A nanobody against a DUF6894 domain protein from Lichenibacterium

A lone arginine supplied the only positive charge in the binding site on this DUF6894 domain-containing protein from Lichenibacterium. It shared the helical part of the site with several aspartates and small nonpolar residues, beside a hydrophobic patch formed by strands and loops. All structures and outcomes described here were computed rather than measured, with each predicted complex scored at its interface.

Target sequence: MPRYYFDIYDNENLFQDDYGIELESLYAARDQAIALLPDVARDVLPDGDHHTFKAVVKCRERRVRYVVSLTLDGAWVEPPTYAEGEPAPP

Starting nanobody: QVKLEESGGGSVQAGGSLRLSCAASGHIFEIKTMGWFRQVPGKEREGVARILTLIRLTWYADSVRDRFTISQDNAKNTVYLQMNSLKLEDTAIYYCTLRASLDGNIFKTYDVWGQGTQVTVSS

The two are predicted to dock like this:
Amino acid sequence: MPRYYFDIYDNENLFQDDYGIELESLYAARDQAIALLPDVARDVLPDGDHHTFKAVVKCRERRVRYVVSLTLDGAWVEPPTYAEGEPAPP
Amino acid sequence: QVKLEESGGGSVQAGGSLRLSCAASGHIFEIKTMGWFRQVPGKEREGVARILTLIRLTWYADSVRDRFTISQDNAKNTVYLQMNSLKLEDTAIYYCTLRASLDGNIFKTYDVWGQGTQVTVSS
Repeated sequence: MPRYYFDIYDNENLFQDDYGIELESLYAARDQAIALLPDVARDVLPDGDHHTFKAVVKCRERRVRYVVSLTLDGAWVEPPTYAEGEPAPP
Repeated sequence: QVKLEESGGGSVQAGGSLRLSCAASGHIFEIKTMGWFRQVPGKEREGVARILTLIRLTWYADSVRDRFTISQDNAKNTVYLQMNSLKLEDTAIYYCTLRASLDGNIFKTYDVWGQGTQVTVSS
């Protein structure tokens, strides 16, 4: 089976996959990359209103074959008031 | 039904080590994550460590980083927690958990929890 590598970006922080895994096809590797990002996000979020996670699928020759991003972009429509429970400062 | 068998808990002196094990059994299509939570009686349950099985990407709570190590066997159905330099505050019930695919659709998942194992750290 072909071997694929999944590099993960948590914003600018890279986790490089040096091990890889054998999968039936590039399409299977694409699906795995898409499924990984919610799992990564679950460990990291919440962390502000803007956050991008990216998965990069590389083949055995380490060429990029697929890229997928999961982006959080939040915004207040109207800033909350003190009476609506601003979070405690760190 | 999927079952989690936890082992390796017990009592140890501060500064000592313990190794927890958790083996998943039953009909499992694909394990996505395995990990550990802990709970001190009267407090909220907290995450300790997790591993994403596809690429062995790990996560640790700040309170255990550099002291605890999560690892996984080659079959990816057993997870280990090596707990070094144990402190009194590590005393808790430790729960193994996994998240797995429900069927051939890797985007549909479910969670399983173990029964918990007591870890007691004494001075």

Residues are numbered sequentially along each chain, not by an antibody convention. At the start, the binder's CDR1 hydrogen bonded to target Q32, its CDR2 stretched from the hydrophobic patch to target D43, and its CDR3 lay along the helical residues from target D31 to R42. Each new design was built on the best design so far and compared with it.

The first design combined K32S in CDR1 with R50L in CDR2, and it scored far below the start. Binder K32 had hydrogen bonded to target Q32, and binder R50 had formed a salt bridge with target D43. The variant could not be placed on the target with confidence. Removing two positive charges opposite an acidic surface was a plausible cause, although the effects of the two mutations could not be separated.

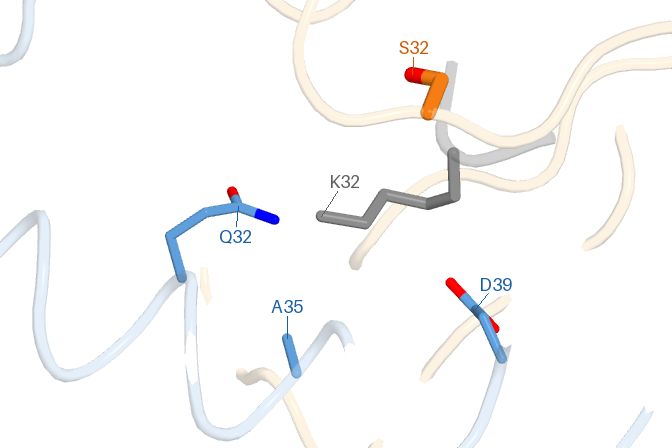
K32S near target Q32, A35 and D39, with the old side chain in gray, the new one in orange and target residues in blue. Throughout, dashed lines are the polar contacts of just the one model drawn; a bond that most other predictions lack is treated as absent in the text.

R99M, in CDR3, was predicted to be damaging. The binder's arginine had made a salt bridge with target D39 while sitting close to the like charge of target R42. Methionine removed both the attraction and the possible repulsion, and no reliable binding pose emerged. This suggested that the salt bridge outweighed the cost of the neighboring charge.

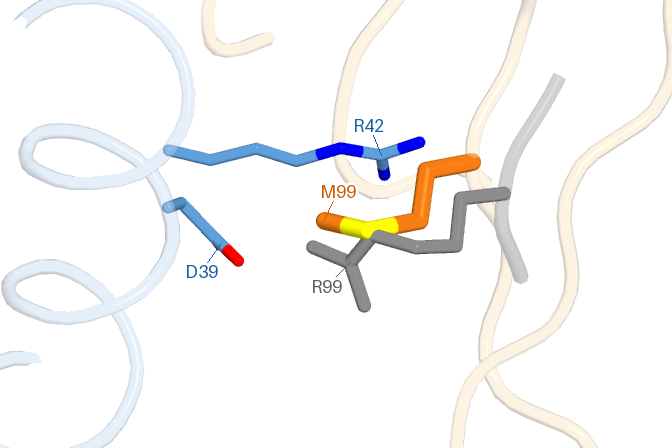
R99M with target D39 and R42.

With F107N, also in CDR3, computed binding went down. The binder's phenylalanine had rested against target D31, I34 and A35, whereas the small, polar asparagine found no consistent partner. Binder R50 packed more against target D43, but binder E30 lost its hydrogen bond to target Q32 and binder I106 left target D31. The ring appeared to help seat its neighbors as well as cover a partly nonpolar surface.

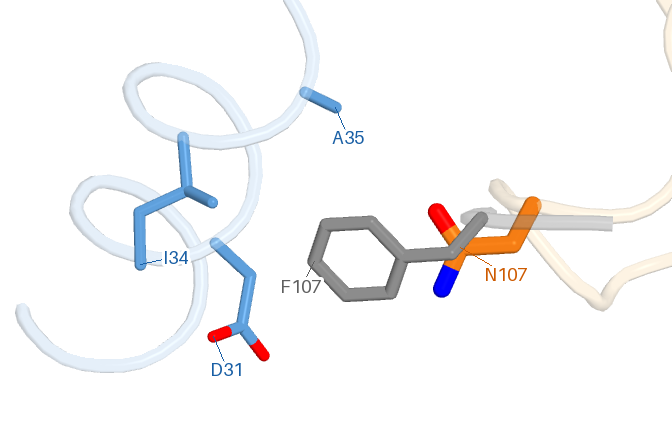
F107N with target D31, I34 and A35.

R99L was inferior to the start by the score. Leucine only grazed target D39 and R42 and had no charge with which to replace the salt bridge. The hydrogen bond from binder K32 to target Q32 also disappeared. Like methionine, it seemed a poor match for such a charged part of the target.

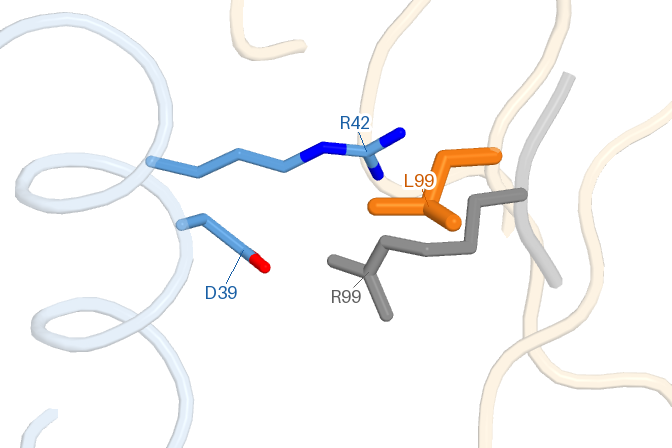
R99L with target D39 and R42.

F107R was predicted to destabilize the complex. Although arginine could in principle have paired with target D31, it made no lasting contact in place of the ring's packing, and binder I106 drew away from target Q32. A nearby aspartate was apparently not enough to make this a good position for a positive charge.

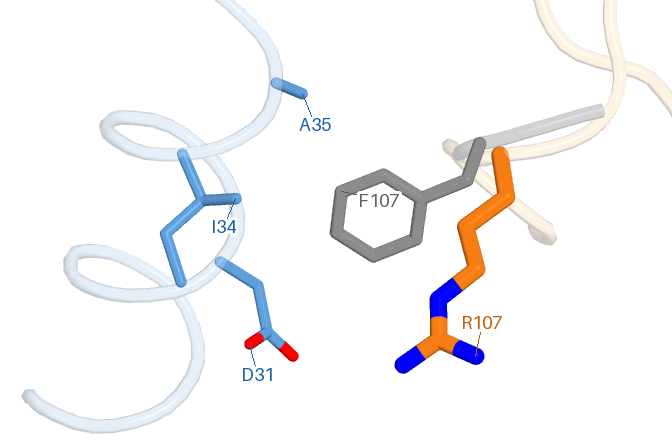
F107R with target D31, I34 and A35.

The pair R56H and R99Q scored below the start. In CDR2, histidine packed against target Y19 much as the arginine had. Glutamine at binder position 99, however, hardly reached target D39 or R42, and binder K32 traded its hydrogen bond to target Q32 for a salt bridge with D39. The earlier results at position 99 made R99Q the likelier cause, but R56H was never tested alone.

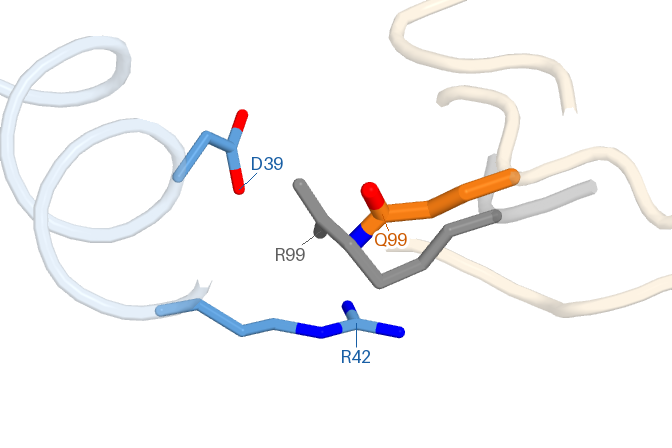
R99Q with target D39 and R42.

Computed binding fell with F107L. Leucine retained the hydrophobic character of the phenylalanine that had covered target D31, I34 and A35, yet the model gave no dependable pose. Together with the asparagine and arginine results, this suggested that the size or flat shape of the ring mattered. None of the mutations up to this point was carried forward.

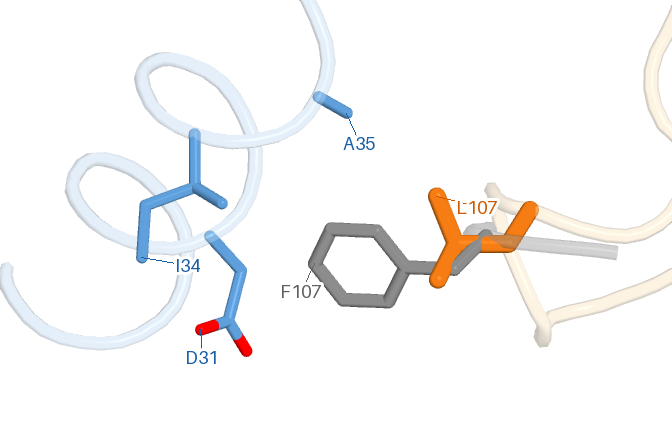
F107L with target D31, I34 and A35.

L52Y, in CDR2, was predicted to be advantageous. Tyrosine preserved the leucine's packing on target D39 and V40 and added a hydrogen bond to target D43. Around it, binder R99 gained a salt bridge with D43 and a hydrogen bond to the backbone of D39, and binder R50 packed against D43. Binder L54 lost touch with target L36, and binder W59 with D43. Tyrosine seemed to suit a spot where nonpolar surface adjoined a carboxylate, and this became the best design so far.

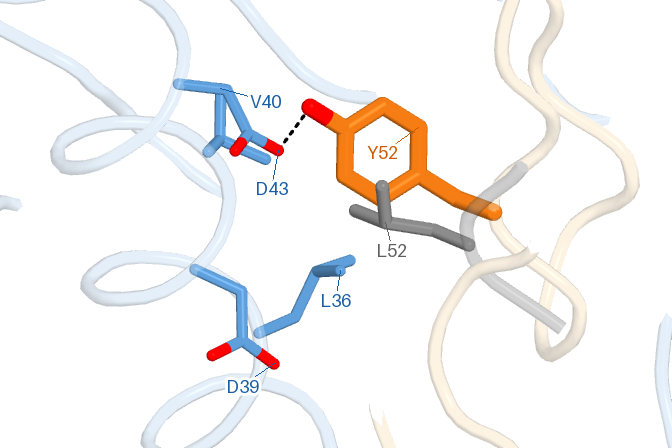
L52Y with target L36, D39, V40 and D43.

Y52F scored below the tyrosine design. Phenylalanine still packed on target D39 and V40, and on D43 too, but it had no hydroxyl to donate a hydrogen bond. Both of the new interactions of binder R99 were lost as well. Since the two side chains differ only by that hydroxyl, the comparison pointed to it as an organizer of the polar network around D43. The tyrosine stayed.

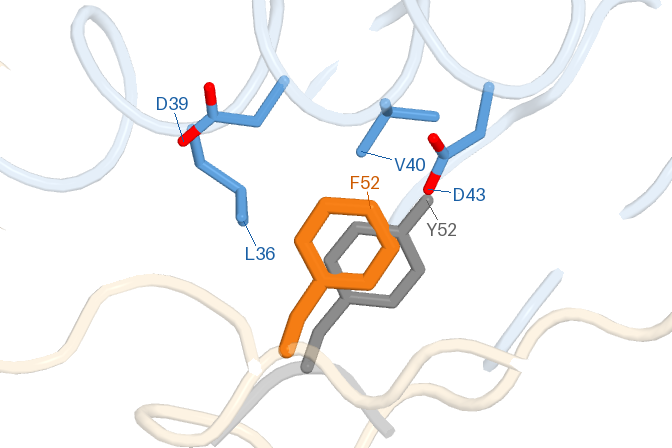
Y52F with target L36, D39, V40 and D43.

L54H together with F107N was predicted to be severely damaging. Binder L54, in CDR2, had nestled against target F6, I21 and Q32, while binder F107 had covered D31, I34 and A35. With both made more polar, the position of the nanobody became uncertain. F107N had already scored lower on its own in the starting design, so the cost of the histidine could not be assigned.

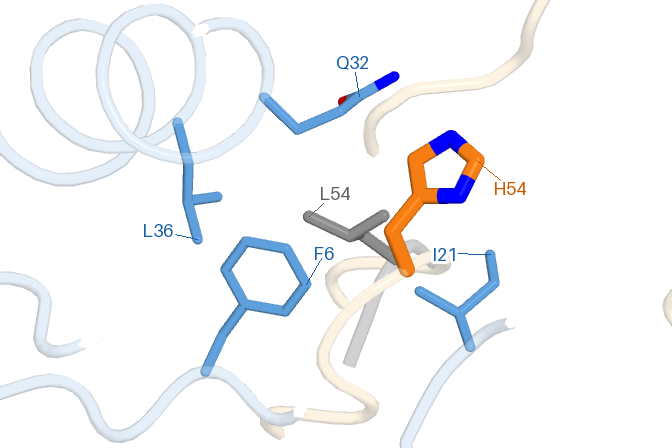
L54H, with the variant laid onto the earlier design's pose, beside target F6, I21, Q32 and L36.

When Y52W was paired with L57V, both in CDR2, computed binding dropped steeply. The tyrosine had bonded to target D43 and the leucine had packed on target F15, but the variant yielded no trustworthy pose. Tryptophan is bulkier than tyrosine and lacks its hydroxyl, while valine may have been too short to reach F15. Either or both could have been responsible.

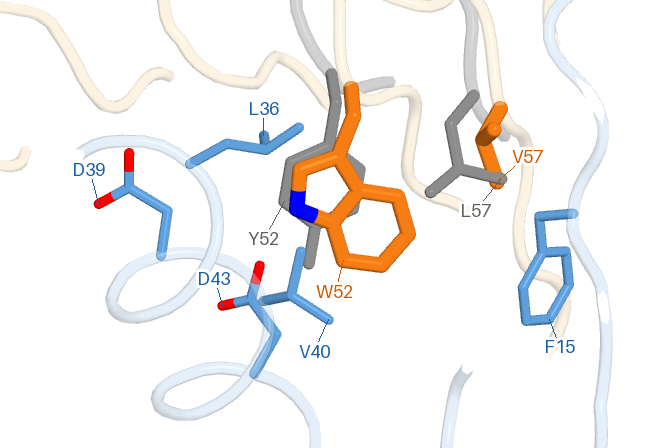
Y52W and L57V with target F15, L36, D39, V40 and D43.

The combination of R50K and I55L in CDR2 was far inferior by the score. Lysine kept the packing and salt bridge with target D43, and leucine touched target F6, I8 and L36 just as isoleucine had in the best design so far. The visible loss lay elsewhere, as binder R99 gave up its bonds to D43 and the D39 backbone. These conservative mutations may have disturbed the network indirectly, but their own contacts did not explain so large a fall, and both were discarded.

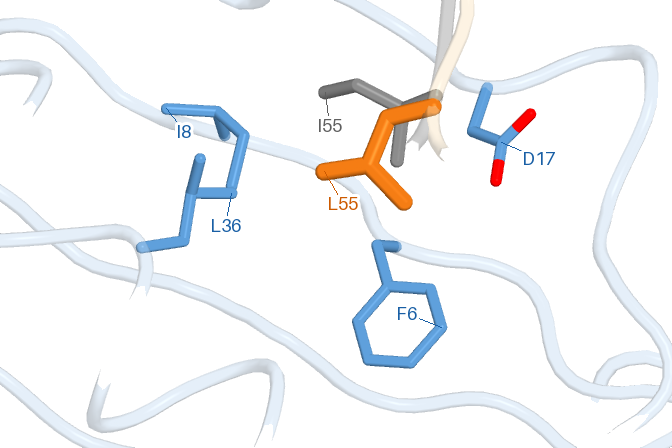
I55L with target F6, I8, D17 and L36.

L57M was predicted to stabilize the complex. Leucine at this binder position had reached only target F15, whereas methionine packed against both F15 and I8. Its longer, unbranched side chain probably settled further into the hydrophobic patch on the strands. The design carrying L52Y and L57M became the best so far.

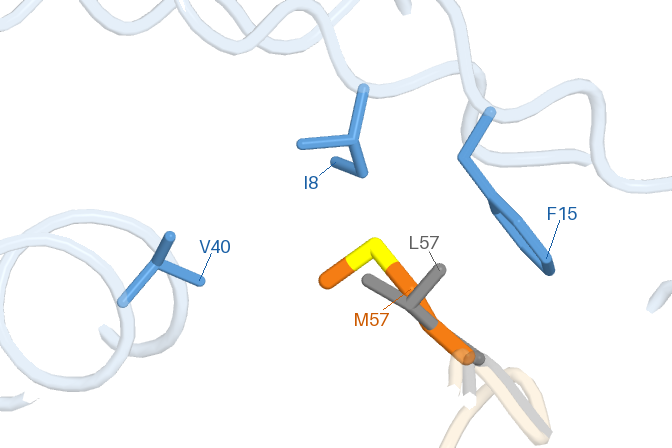
L57M with target I8, F15 and V40.

N105S, in CDR3, scored below that design and was not kept. Neither asparagine nor serine engaged the target consistently, and the only change in contacts was added packing of binder I55 on target L36. The contacts did not account for the result, though an effect on the shape of the loop was possible.

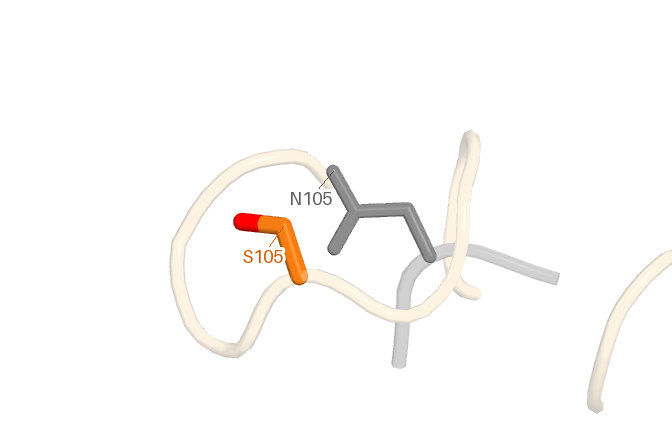
N105S, with no target residue close enough to be drawn.

I106G was predicted to destabilize the complex greatly. The binder's isoleucine had packed on target D31, Q32 and A35, and glycine offered nothing in its place. The adjacent binder F107 also lost D31 and I34, and binder E30 lost its hydrogen bond to Q32. New packing of binder I55 on target L36 and of binder W59 on target D43 did not compensate. I106 and F107 appeared to work as a unit, which a flexible glycine probably loosened, and the isoleucine was retained.

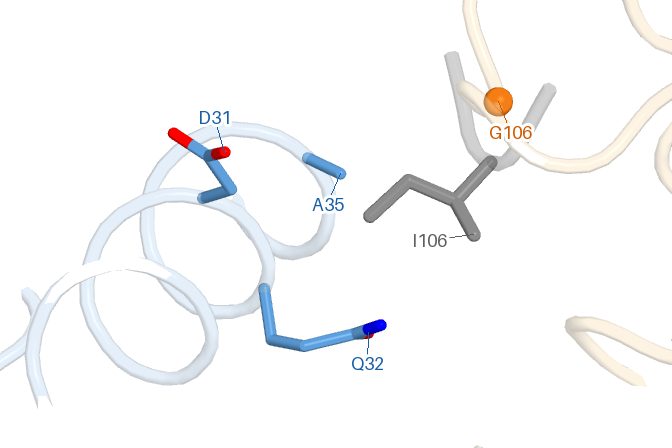
I106G with target D31, Q32 and A35.

With K32R in CDR1 and K108R in CDR3, computed binding went up. In the best design so far, binder K32 had been only brushing target Q32, A35 and D39. Arginine, with its broad charged tip, made both a hydrogen bond to Q32 and a salt bridge with D39. Binder position 108 had no regular contact with the target before or after. The contacts therefore pointed to K32R, although no variant isolated it, and both mutations were carried forward.

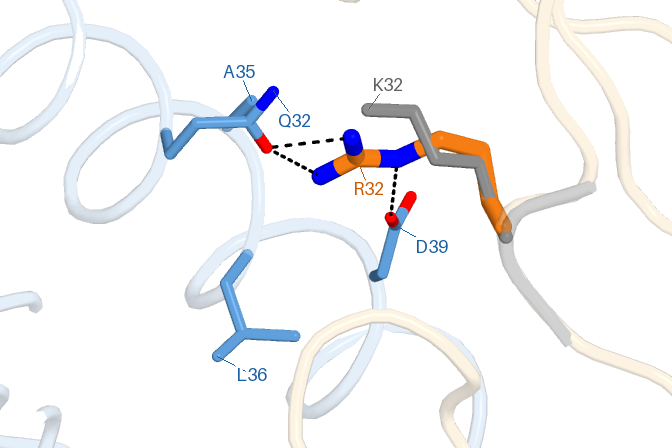
K32R with target Q32, A35, L36 and D39.

N105S, tried again on this new background, was inferior by the score. The position itself remained out of steady contact. Binder T33 gained packing on target D39, but the salt bridges from binder R32 to D39 and from binder R99 to D43 were lost. Two declines on different backgrounds suggested an indirect role for the asparagine, perhaps in shaping CDR3.

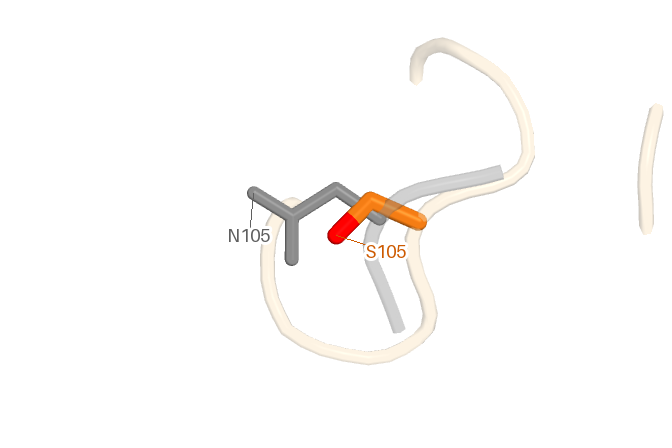
N105S on the new background, with no target residue near enough to be drawn.

The best design overall carried K32R, L52Y, L57M and K108R. It scored far above the start, and its interface was predicted with confidence.

Final nanobody: QVKLEESGGGSVQAGGSLRLSCAASGHIFEIRTMGWFRQVPGKEREGVARIYTLIRMTWYADSVRDRFTISQDNAKNTVYLQMNSLKLEDTAIYYCTLRASLDGNIFRTYDVWGQGTQVTVSS

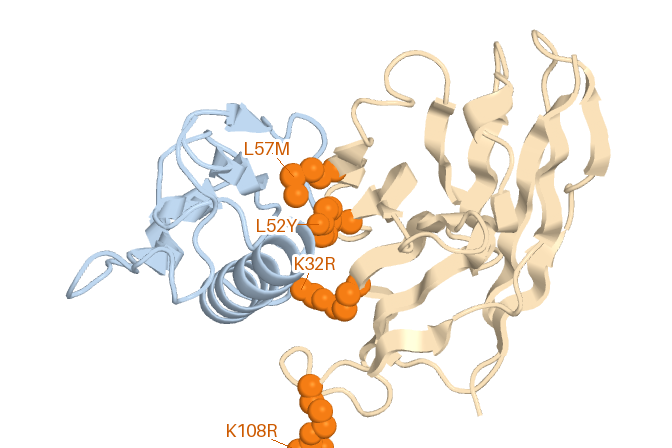
The whole final complex, with the target in pale blue, the binder in pale orange and the side chains that differ from the start as orange spheres.

Against target D39 and D43, the predictions favored positive charges and hydrogen bond donors. Binder R32 linked target Q32 and D39, binder R50 paired with D43, and binder R99 bonded to both D43 and the D39 backbone despite the nearby target R42. Binder position 52 did best with tyrosine, whose ring packed on target L36, D39 and V40 while its hydroxyl reached D43.

Elsewhere the predictions favored well-fitted hydrophobic side chains. Binder L54, I55 and M57 covered the patch formed by target F6, I8, F15 and I21, with methionine preferred to leucine at position 57. Binder I106 and the aromatic F107 covered the helix from target D31 to A35. The changes to avoid, by these predictions, were neutral replacements for binder R99, loss of the hydroxyl at 52, glycine at 106, loss of the ring at 107 and serine at 105. Conservative mutations also called for care, since R50K with I55L kept their own contacts and still scored far lower.